User: The target is large ribosomal subunit protein uL24.

Target sequence: MSNKMKLNDNVWVIAGKDIGKKGQIISIDLNKNKALVSGVNIIKRHQAPRSQSDPGGIIEKEAFIHCSNLKVICPSCDSPTRVGFRLLNDGKRARYCKIQKCNEVID

Starting nanobody, numbered sequentially along the chain: QVQLVESGGGSVQAGGSLRLSCAASGVNFSRSIMGWFRQAPGKQREFVAAIPPKVGETYYADSVKGRFTITRDNAKNTMYLQMDSLKPEDTAVYYCNANDLSPPSPGSNYWGQGTQVTVSS

The two are predicted to dock like this:
């Protein structure tokens, strides 16, 4: 499967409990097709005290969200989009915005 | 200072219609994904609809598809929500939301104070 999402992409959540949220990809698990997205899918967990400067307690952190729940926000048209691949003039592959009226390279 | 000011809320009988407006200032509206969320008493805030600033698809929660229509007027920095075939379960405070995509703040997310919508059976 082609890798349509990359680290630091801005993404829009299109399904699930976090629908309508925007965030930046901070980690990708390519094998499971999941990503960590800043500010998205926040869970609470108990963290035991580790030191006087780290007393523990309830913390919030991102949990993985399946990439099918995300769309890349195109930096040219500012819209959540499906991503395609095309060859550039120099022969390199690049992602492009599949919105017909935009059709710009994302990379 | 960002201000998102909702209007058009009120009371209506089931089957009726309302049109909400959100006037925005202090955001780069032409680069903001605009949206509506709602919160019923005792429930978490839930997504209703979103509209990108330029091109692209509008997005709707399943519970409102076919009944609600989100639009925007970039010249007036105003977003609208046309709500048709209203049901009592649509009763909530409706919030305007802006996700400003302008650099350098990719996480900029702003909320209005909300407008009450009440649908009586």
């Amino acid at each position: 499967m082609s890798n349509k999402m990359k680290l630091n992409d801005n993404v829009w959540v299109i399904a699930g409990k976090d629908i309508g949220k925007k965030g930046q990809i901070i980690s990708i698990d390519l094998n499971k097709n999941k990503a960590l997205v800043s500010g998205v899918n926040i869970i609470k967990r108990h963290q035991a005290p580790r030191s006087q400067s780290d007393p523990g307690g309830i913390i919030e952190k991102e949990a993985f969200i399946h990439c099918s729940n995300l769309k890349v926000i195109c930096p040219s048209c500012d819209s959540p989009t499906r991503v395609g691949f095309r060859l550039l003039n120099d022969g390199k592959r690049a992602r492009y915005c599949k919105i017909q009226k935009c059709n710009e390279v994302i990379d | 200072q960002v201000q998102l000011v909702e209007s058009g809320g009120g009371s209506v009988q089931a089957g009726g219609s309302l049109r909400l407006s959100c006037a925005a200032s202090g955001v780069n509206f032409s680069r903001s994904i605009m949206g509506w969320f709602r919160q019923a008493p005792g429930k978490q805030r839930e997504f209703v609809a979103a509209i990108p600033p330029k091109v692209g698809e509008t997005y709707y929660a399943d519970s409102v598809k076919g009944r609600f229509t989100i639009t925007r007027d970039n010249a007036k920095n105003t977003m609208y929500l046309q709500m048709d075939s209203l049901k009592p379960e649509d009763t909530a405070v409706y919030y305007c939301n802006a996700n400003d995509l302008s650099p350098p703040s990719p996480g900029s997310n702003y909320w209005g104070q909300g407008t009450q919508v009440t649908v009586s059976s």

All structures and effects on binding here are a model's predictions, plausible but not measured.

What does P53V+Y59G+S108A do to the nanobody?

Model: This candidate is predicted to be very harmful. In the starting binder, CDR2 residue P53 rests on target D78 and Y59 covers target I14 and P80, while S108 in CDR3 grazes target K22. The mutant cannot be placed reliably. Losing the tyrosine's hydrophobic cover is one possible cause.

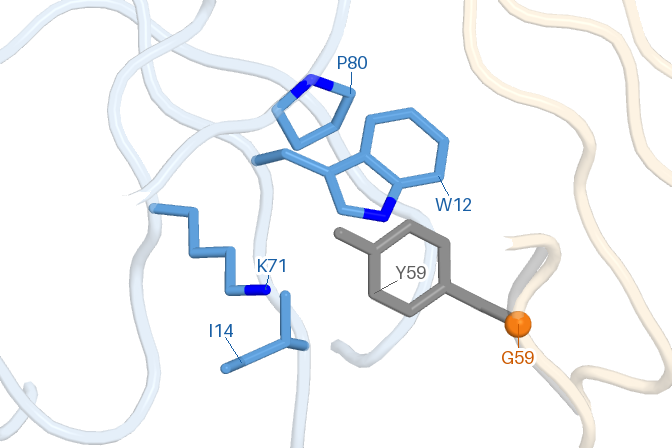
Y59G is overlaid on the earlier pose near target W12, I14, K71 and P80, with the old side chain gray, the new one orange and target residues blue. Each close-up shows one of several predicted models, with close polar atoms joined by dashes; the text counts only contacts that most of the models share.

User: What about V55W+G107A?

Model: Predicted binding is essentially unchanged, so the start remains the incumbent, the best design so far. In CDR2, W55 keeps valine's contacts with target C77 and K101 and trades target I99 for C102. The backbone hydrogen bond to target S79 passes to binder G56. Binder K54 loses its salt bridge to target D78, and A107 in CDR3 has no lasting contact.

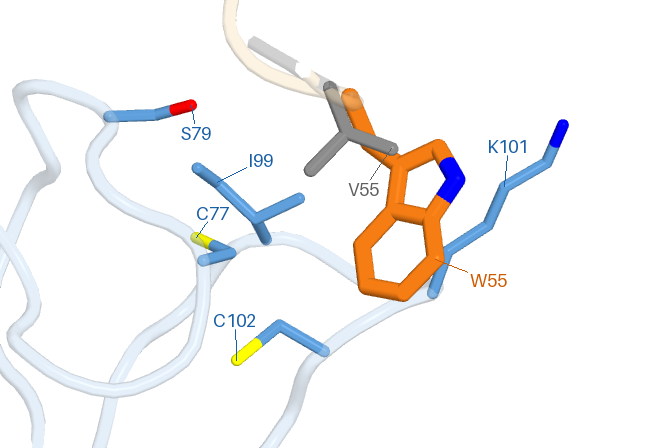
V55W is shown with target C77, S79, I99, K101 and C102.

User: And Y59S+L101W?

Model: Predicted binding is sharply reduced, with no dependable pose. Serine is probably too small to replace the ring over target I14 and P80. Tryptophan may also crowd the spot where CDR3's L101 meets target K22, I73 and D78.

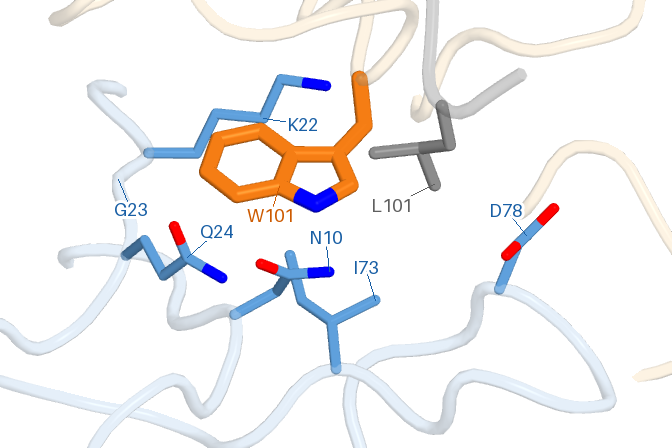
L101W appears with target residues including K22, I73 and D78.

User: How does V55W+L101Y+G107Y fare?

Model: It is predicted to be harmless, without displacing the incumbent. W55 packs as in its earlier candidate. Y101 leaves the leucine's site for target N10, while Y107 settles against target K22. Binder K54 swaps its salt bridge for a hydrogen bond to the backbone of target S76, and binder R31 adds packing against target D78. Gains and losses seem to cancel.

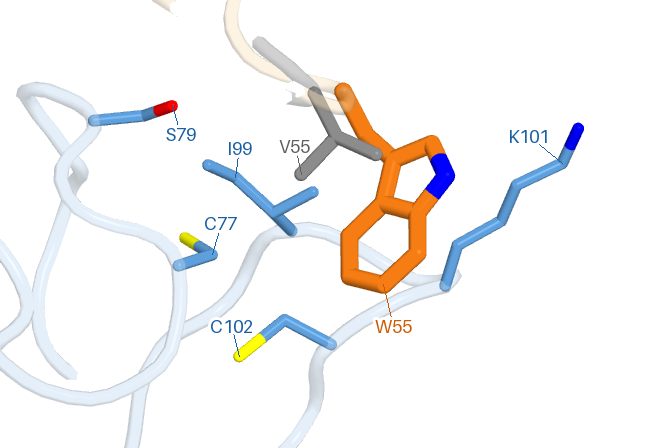
V55W is drawn beside target C77, S79, I99, K101 and C102.

User: What happens with R31Y+I33V+L101F?

Model: Predicted binding is greatly reduced, and the binder's placement becomes uncertain. In CDR1, tyrosine removes the charge that pairs R31 with target D78, and valine shortens the side chain lying on target W12 and P80. Either could matter, as could the bulkier ring at binder position 101.

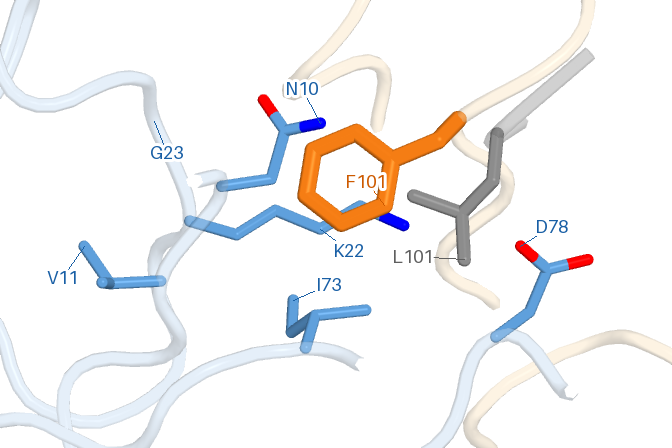
L101F is shown among target residues including K22, I73 and D78.

User: What about R31D+D100E?

Model: The pair is predicted to be very harmful. Binder D100 in CDR3 only brushes target K22, whereas R31D puts a negative charge where target D78 had a positive partner. Repulsion is a reasonable inference, though there is no trustworthy pose to confirm it.

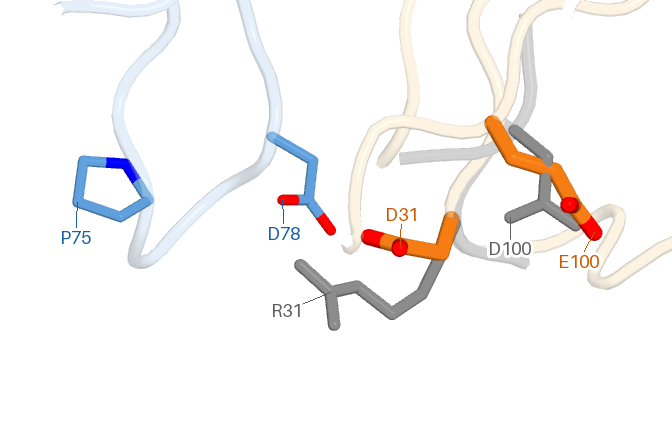
R31D+D100E is overlaid on the earlier pose near target P75 and D78.

User: And P53L+Y59R+L101V?

Model: Predicted binding is much reduced, with no settled pose. The binder loses a rigid proline against target D78, an aromatic ring over target I14 and P80, and some reach toward target I73. These effects cannot be separated.

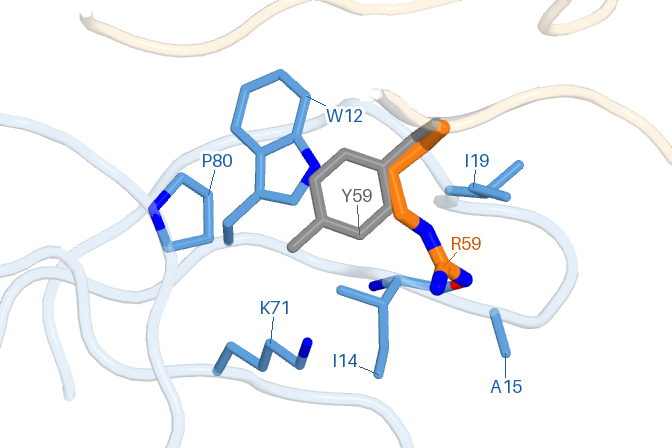
Y59R is overlaid on the earlier pose, with target residues including I14, K71 and P80.

User: What does R31H+I33F do?

Model: It is predicted to be strongly harmful, and no reliable complex emerges. Histidine is shorter than arginine and mostly neutral, so probably a poor partner for target D78. Phenylalanine may be too large for the isoleucine's place against target W12 and P80.

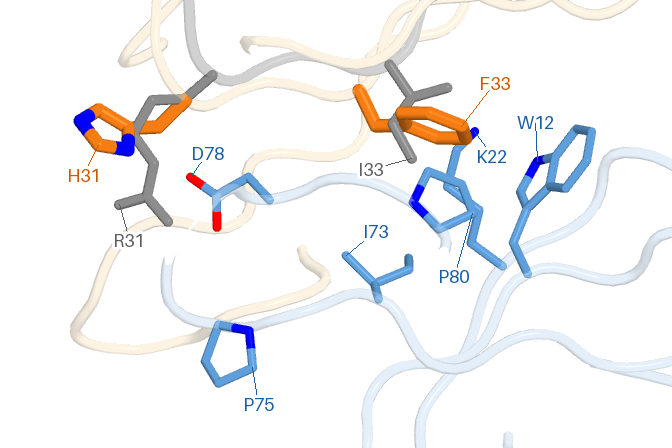
R31H+I33F appears with target residues including W12, D78 and P80.

User: How about V55W+L101Q+P103Y?

Model: Predicted binding is improved, and this candidate becomes the incumbent. Q101 keeps leucine's packing on target K22, I73 and D78 and adds a hydrogen bond to K22, a natural partner for an amide. Elsewhere in CDR3, Y103 grazes that lysine, S105 packs against it and S108 hydrogen-bonds to it. Binder N99 replaces A50 against target W12, and binder K54 loses its salt bridge. W55 packs just as it does in the two neutral candidates, which suggests, without proving, that the gain comes from CDR3.

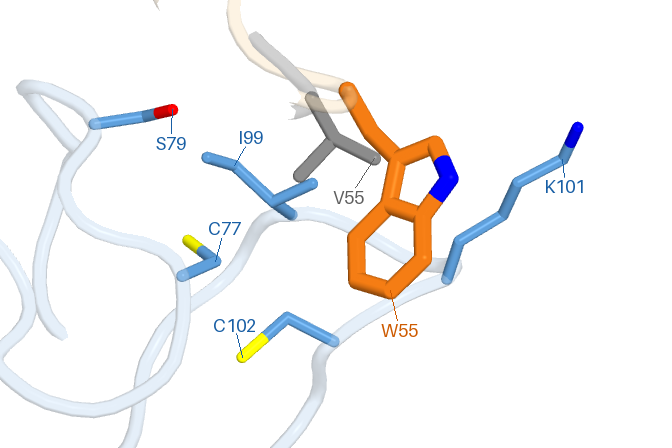
V55W is shown against target C77, S79, I99, K101 and C102.

User: On that background, what does G107A+N109D do?

Model: It is predicted to be helpful, and both mutations carry forward. Neither CDR3 position touches the target steadily, before or after. Binder W55 gains target I99, while Q101 loses target I73, and the S105 packing and S108 hydrogen bond to target K22 disappear. The contacts do not explain the improvement.

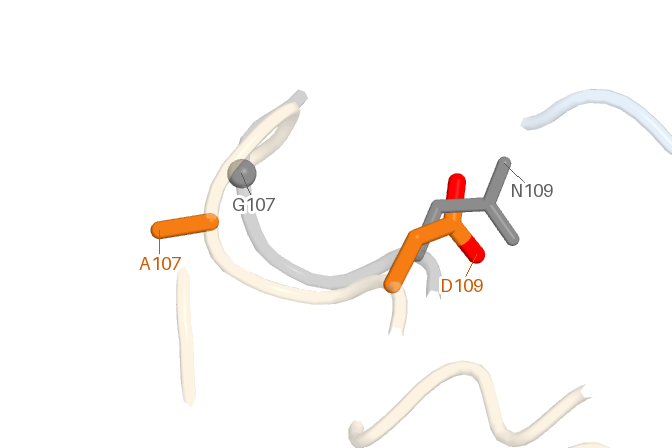
G107A+N109D is shown with no target residue close enough to draw.

User: What about Y59F+N99T?

Model: Predicted binding is reduced. F59 still covers target I14 and P80 but lacks the hydroxyl that bonds to target K71 in the incumbent, and binder E57 loses its salt bridge to that lysine too. In CDR3, T99 gives up target W12. Target K22 gains hydrogen bonds from binder T99 and N97 and a salt bridge from D109, but loses Q101. The new bonds apparently fail to offset the losses.

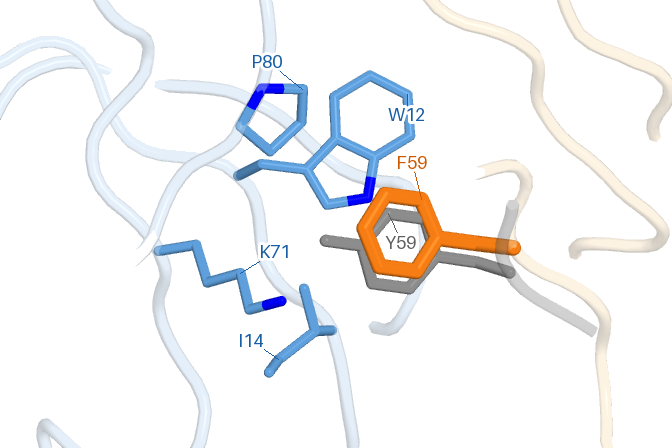
Y59F is drawn with target W12, I14, K71 and P80.

User: And I33M+P53Y+Y103R?

Model: This combination is predicted to be very harmful, leaving no credible pose. Methionine and tyrosine may disturb the compact packing of I33 on target W12 and P80 and of P53 on target D78. Arginine also brings positive charge to a position whose backbone bonds to target K22 in the incumbent.

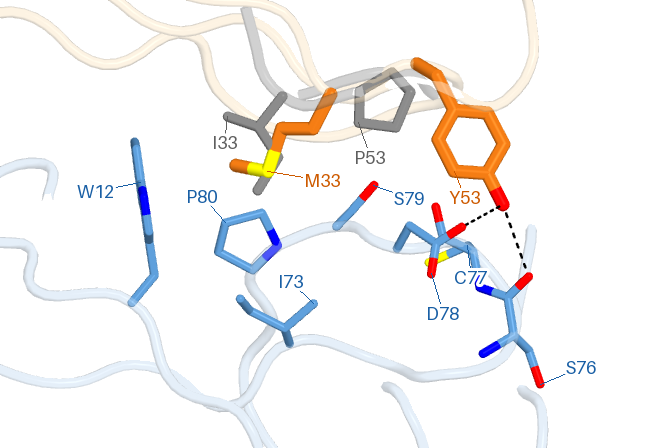
I33M+P53Y appears with target residues including W12, D78 and P80.

User: How does R31Y+Y103Q fare?

Model: Predicted binding is greatly reduced. Y31 merely skims target D78, where arginine supplies both packing and a salt bridge. Position 103 loses its backbone hydrogen bond to target K22, although binder N99 and S108 gain bonds to it. The missing charge is a likely cause, consistent with the other R31 replacements.

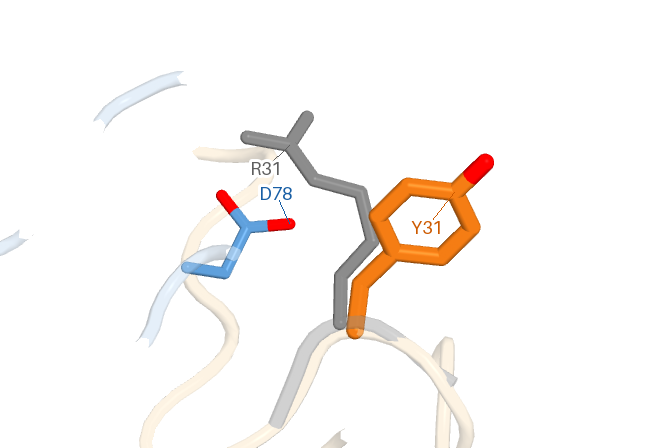
R31Y is shown beside target D78.

User: What happens with Y59L+S105R?

Model: The pair is predicted to be harmful. L59 finds hydrophobic partners in target W12, I14 and I19, but loses target P80 and the hydrogen bond to K71. R105 makes no stable contact, and binder Y103 loses its bond to target K22. New contacts from binder P52 to target W12 and binder G56 to target S79 do not appear to compensate.

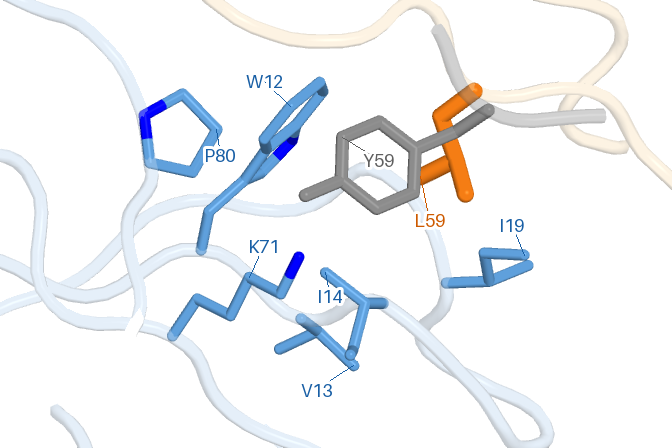
Y59L is drawn with target W12, V13, I14, I19, K71 and P80.

User: What about R31Q+D100S?

Model: Predicted binding is sharply reduced. Neutral Q31 hardly reaches target D78, again suggesting a need for arginine's length and charge. S100 gains a backbone hydrogen bond to target K22, but binder Q101 and Y103 lose their bonds to it, and Y103 now leans on target N10.

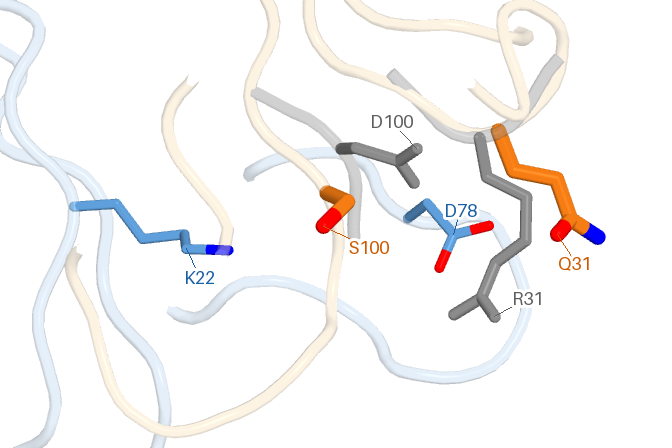
R31Q+D100S is shown with target K22 and D78.

User: And N99Q+S108G?

Model: Predicted binding is improved, making this the new incumbent. Q99 still packs against target K22 and now hydrogen-bonds to target W12 and the backbone of target G20, plausibly because its amide reaches one carbon farther. G108 drops a faint contact with target K22, and binder W55 loses target I99. The new bonds offer an explanation, though neither mutation is tested alone.

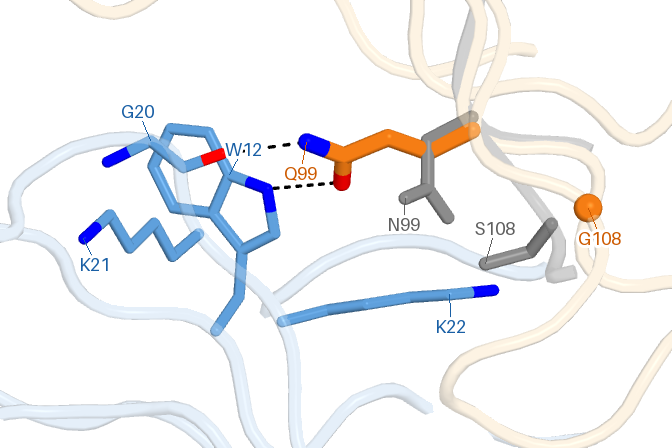
N99Q+S108G appears with target W12, G20, K21 and K22.

User: Which design is best overall?

Model: The incumbent, carrying V55W+N99Q+L101Q+P103Y+G107A+S108G+N109D. Its predicted binding is greatly improved over the start, and its interface is modelled with confidence.

Its sequence is: QVQLVESGGGSVQAGGSLRLSCAASGVNFSRSIMGWFRQAPGKQREFVAAIPPKWGETYYADSVKGRFTITRDNAKNTMYLQMDSLKPEDTAVYYCNAQDQSYPSPAGDYWGQGTQVTVSS

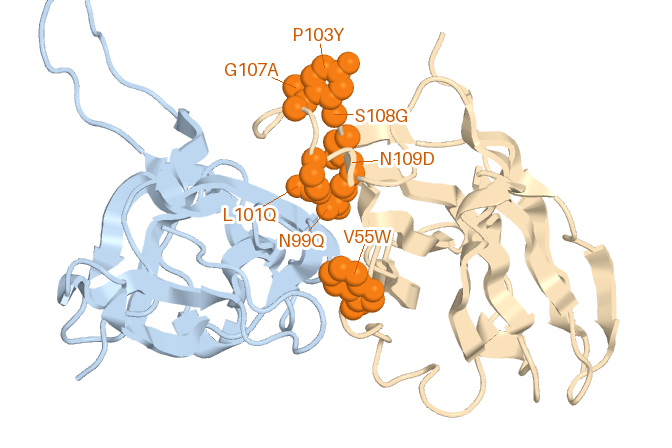
The whole final complex shows the target in pale blue, the binder in pale orange and side chains that differ from the start as orange spheres.

User: What does this target want from a binder?

Model: The predictions favor arginine at binder position 31, paired with target D78, and compact nonpolar residues at I33, P52 and P53 against target W12 and the stretch from D78 to P80. Framework F37 and F47 add cover around target G20. Tyrosine suits binder position 59, with its ring on target I14 and its hydroxyl joining binder E57 at target K71.

In CDR3, they favor glutamines at 99 and 101, which combine packing with hydrogen bonds to target W12, G20 and K22. Binder position 55 accepts either valine or tryptophan against target C77.

They argue against removing R31's charge, replacing Y59 or reshaping I33 and P53, although each of those mutations comes with others. Extra bonds to target K22 are not expected to make up for losing the contacts at target D78 or K71.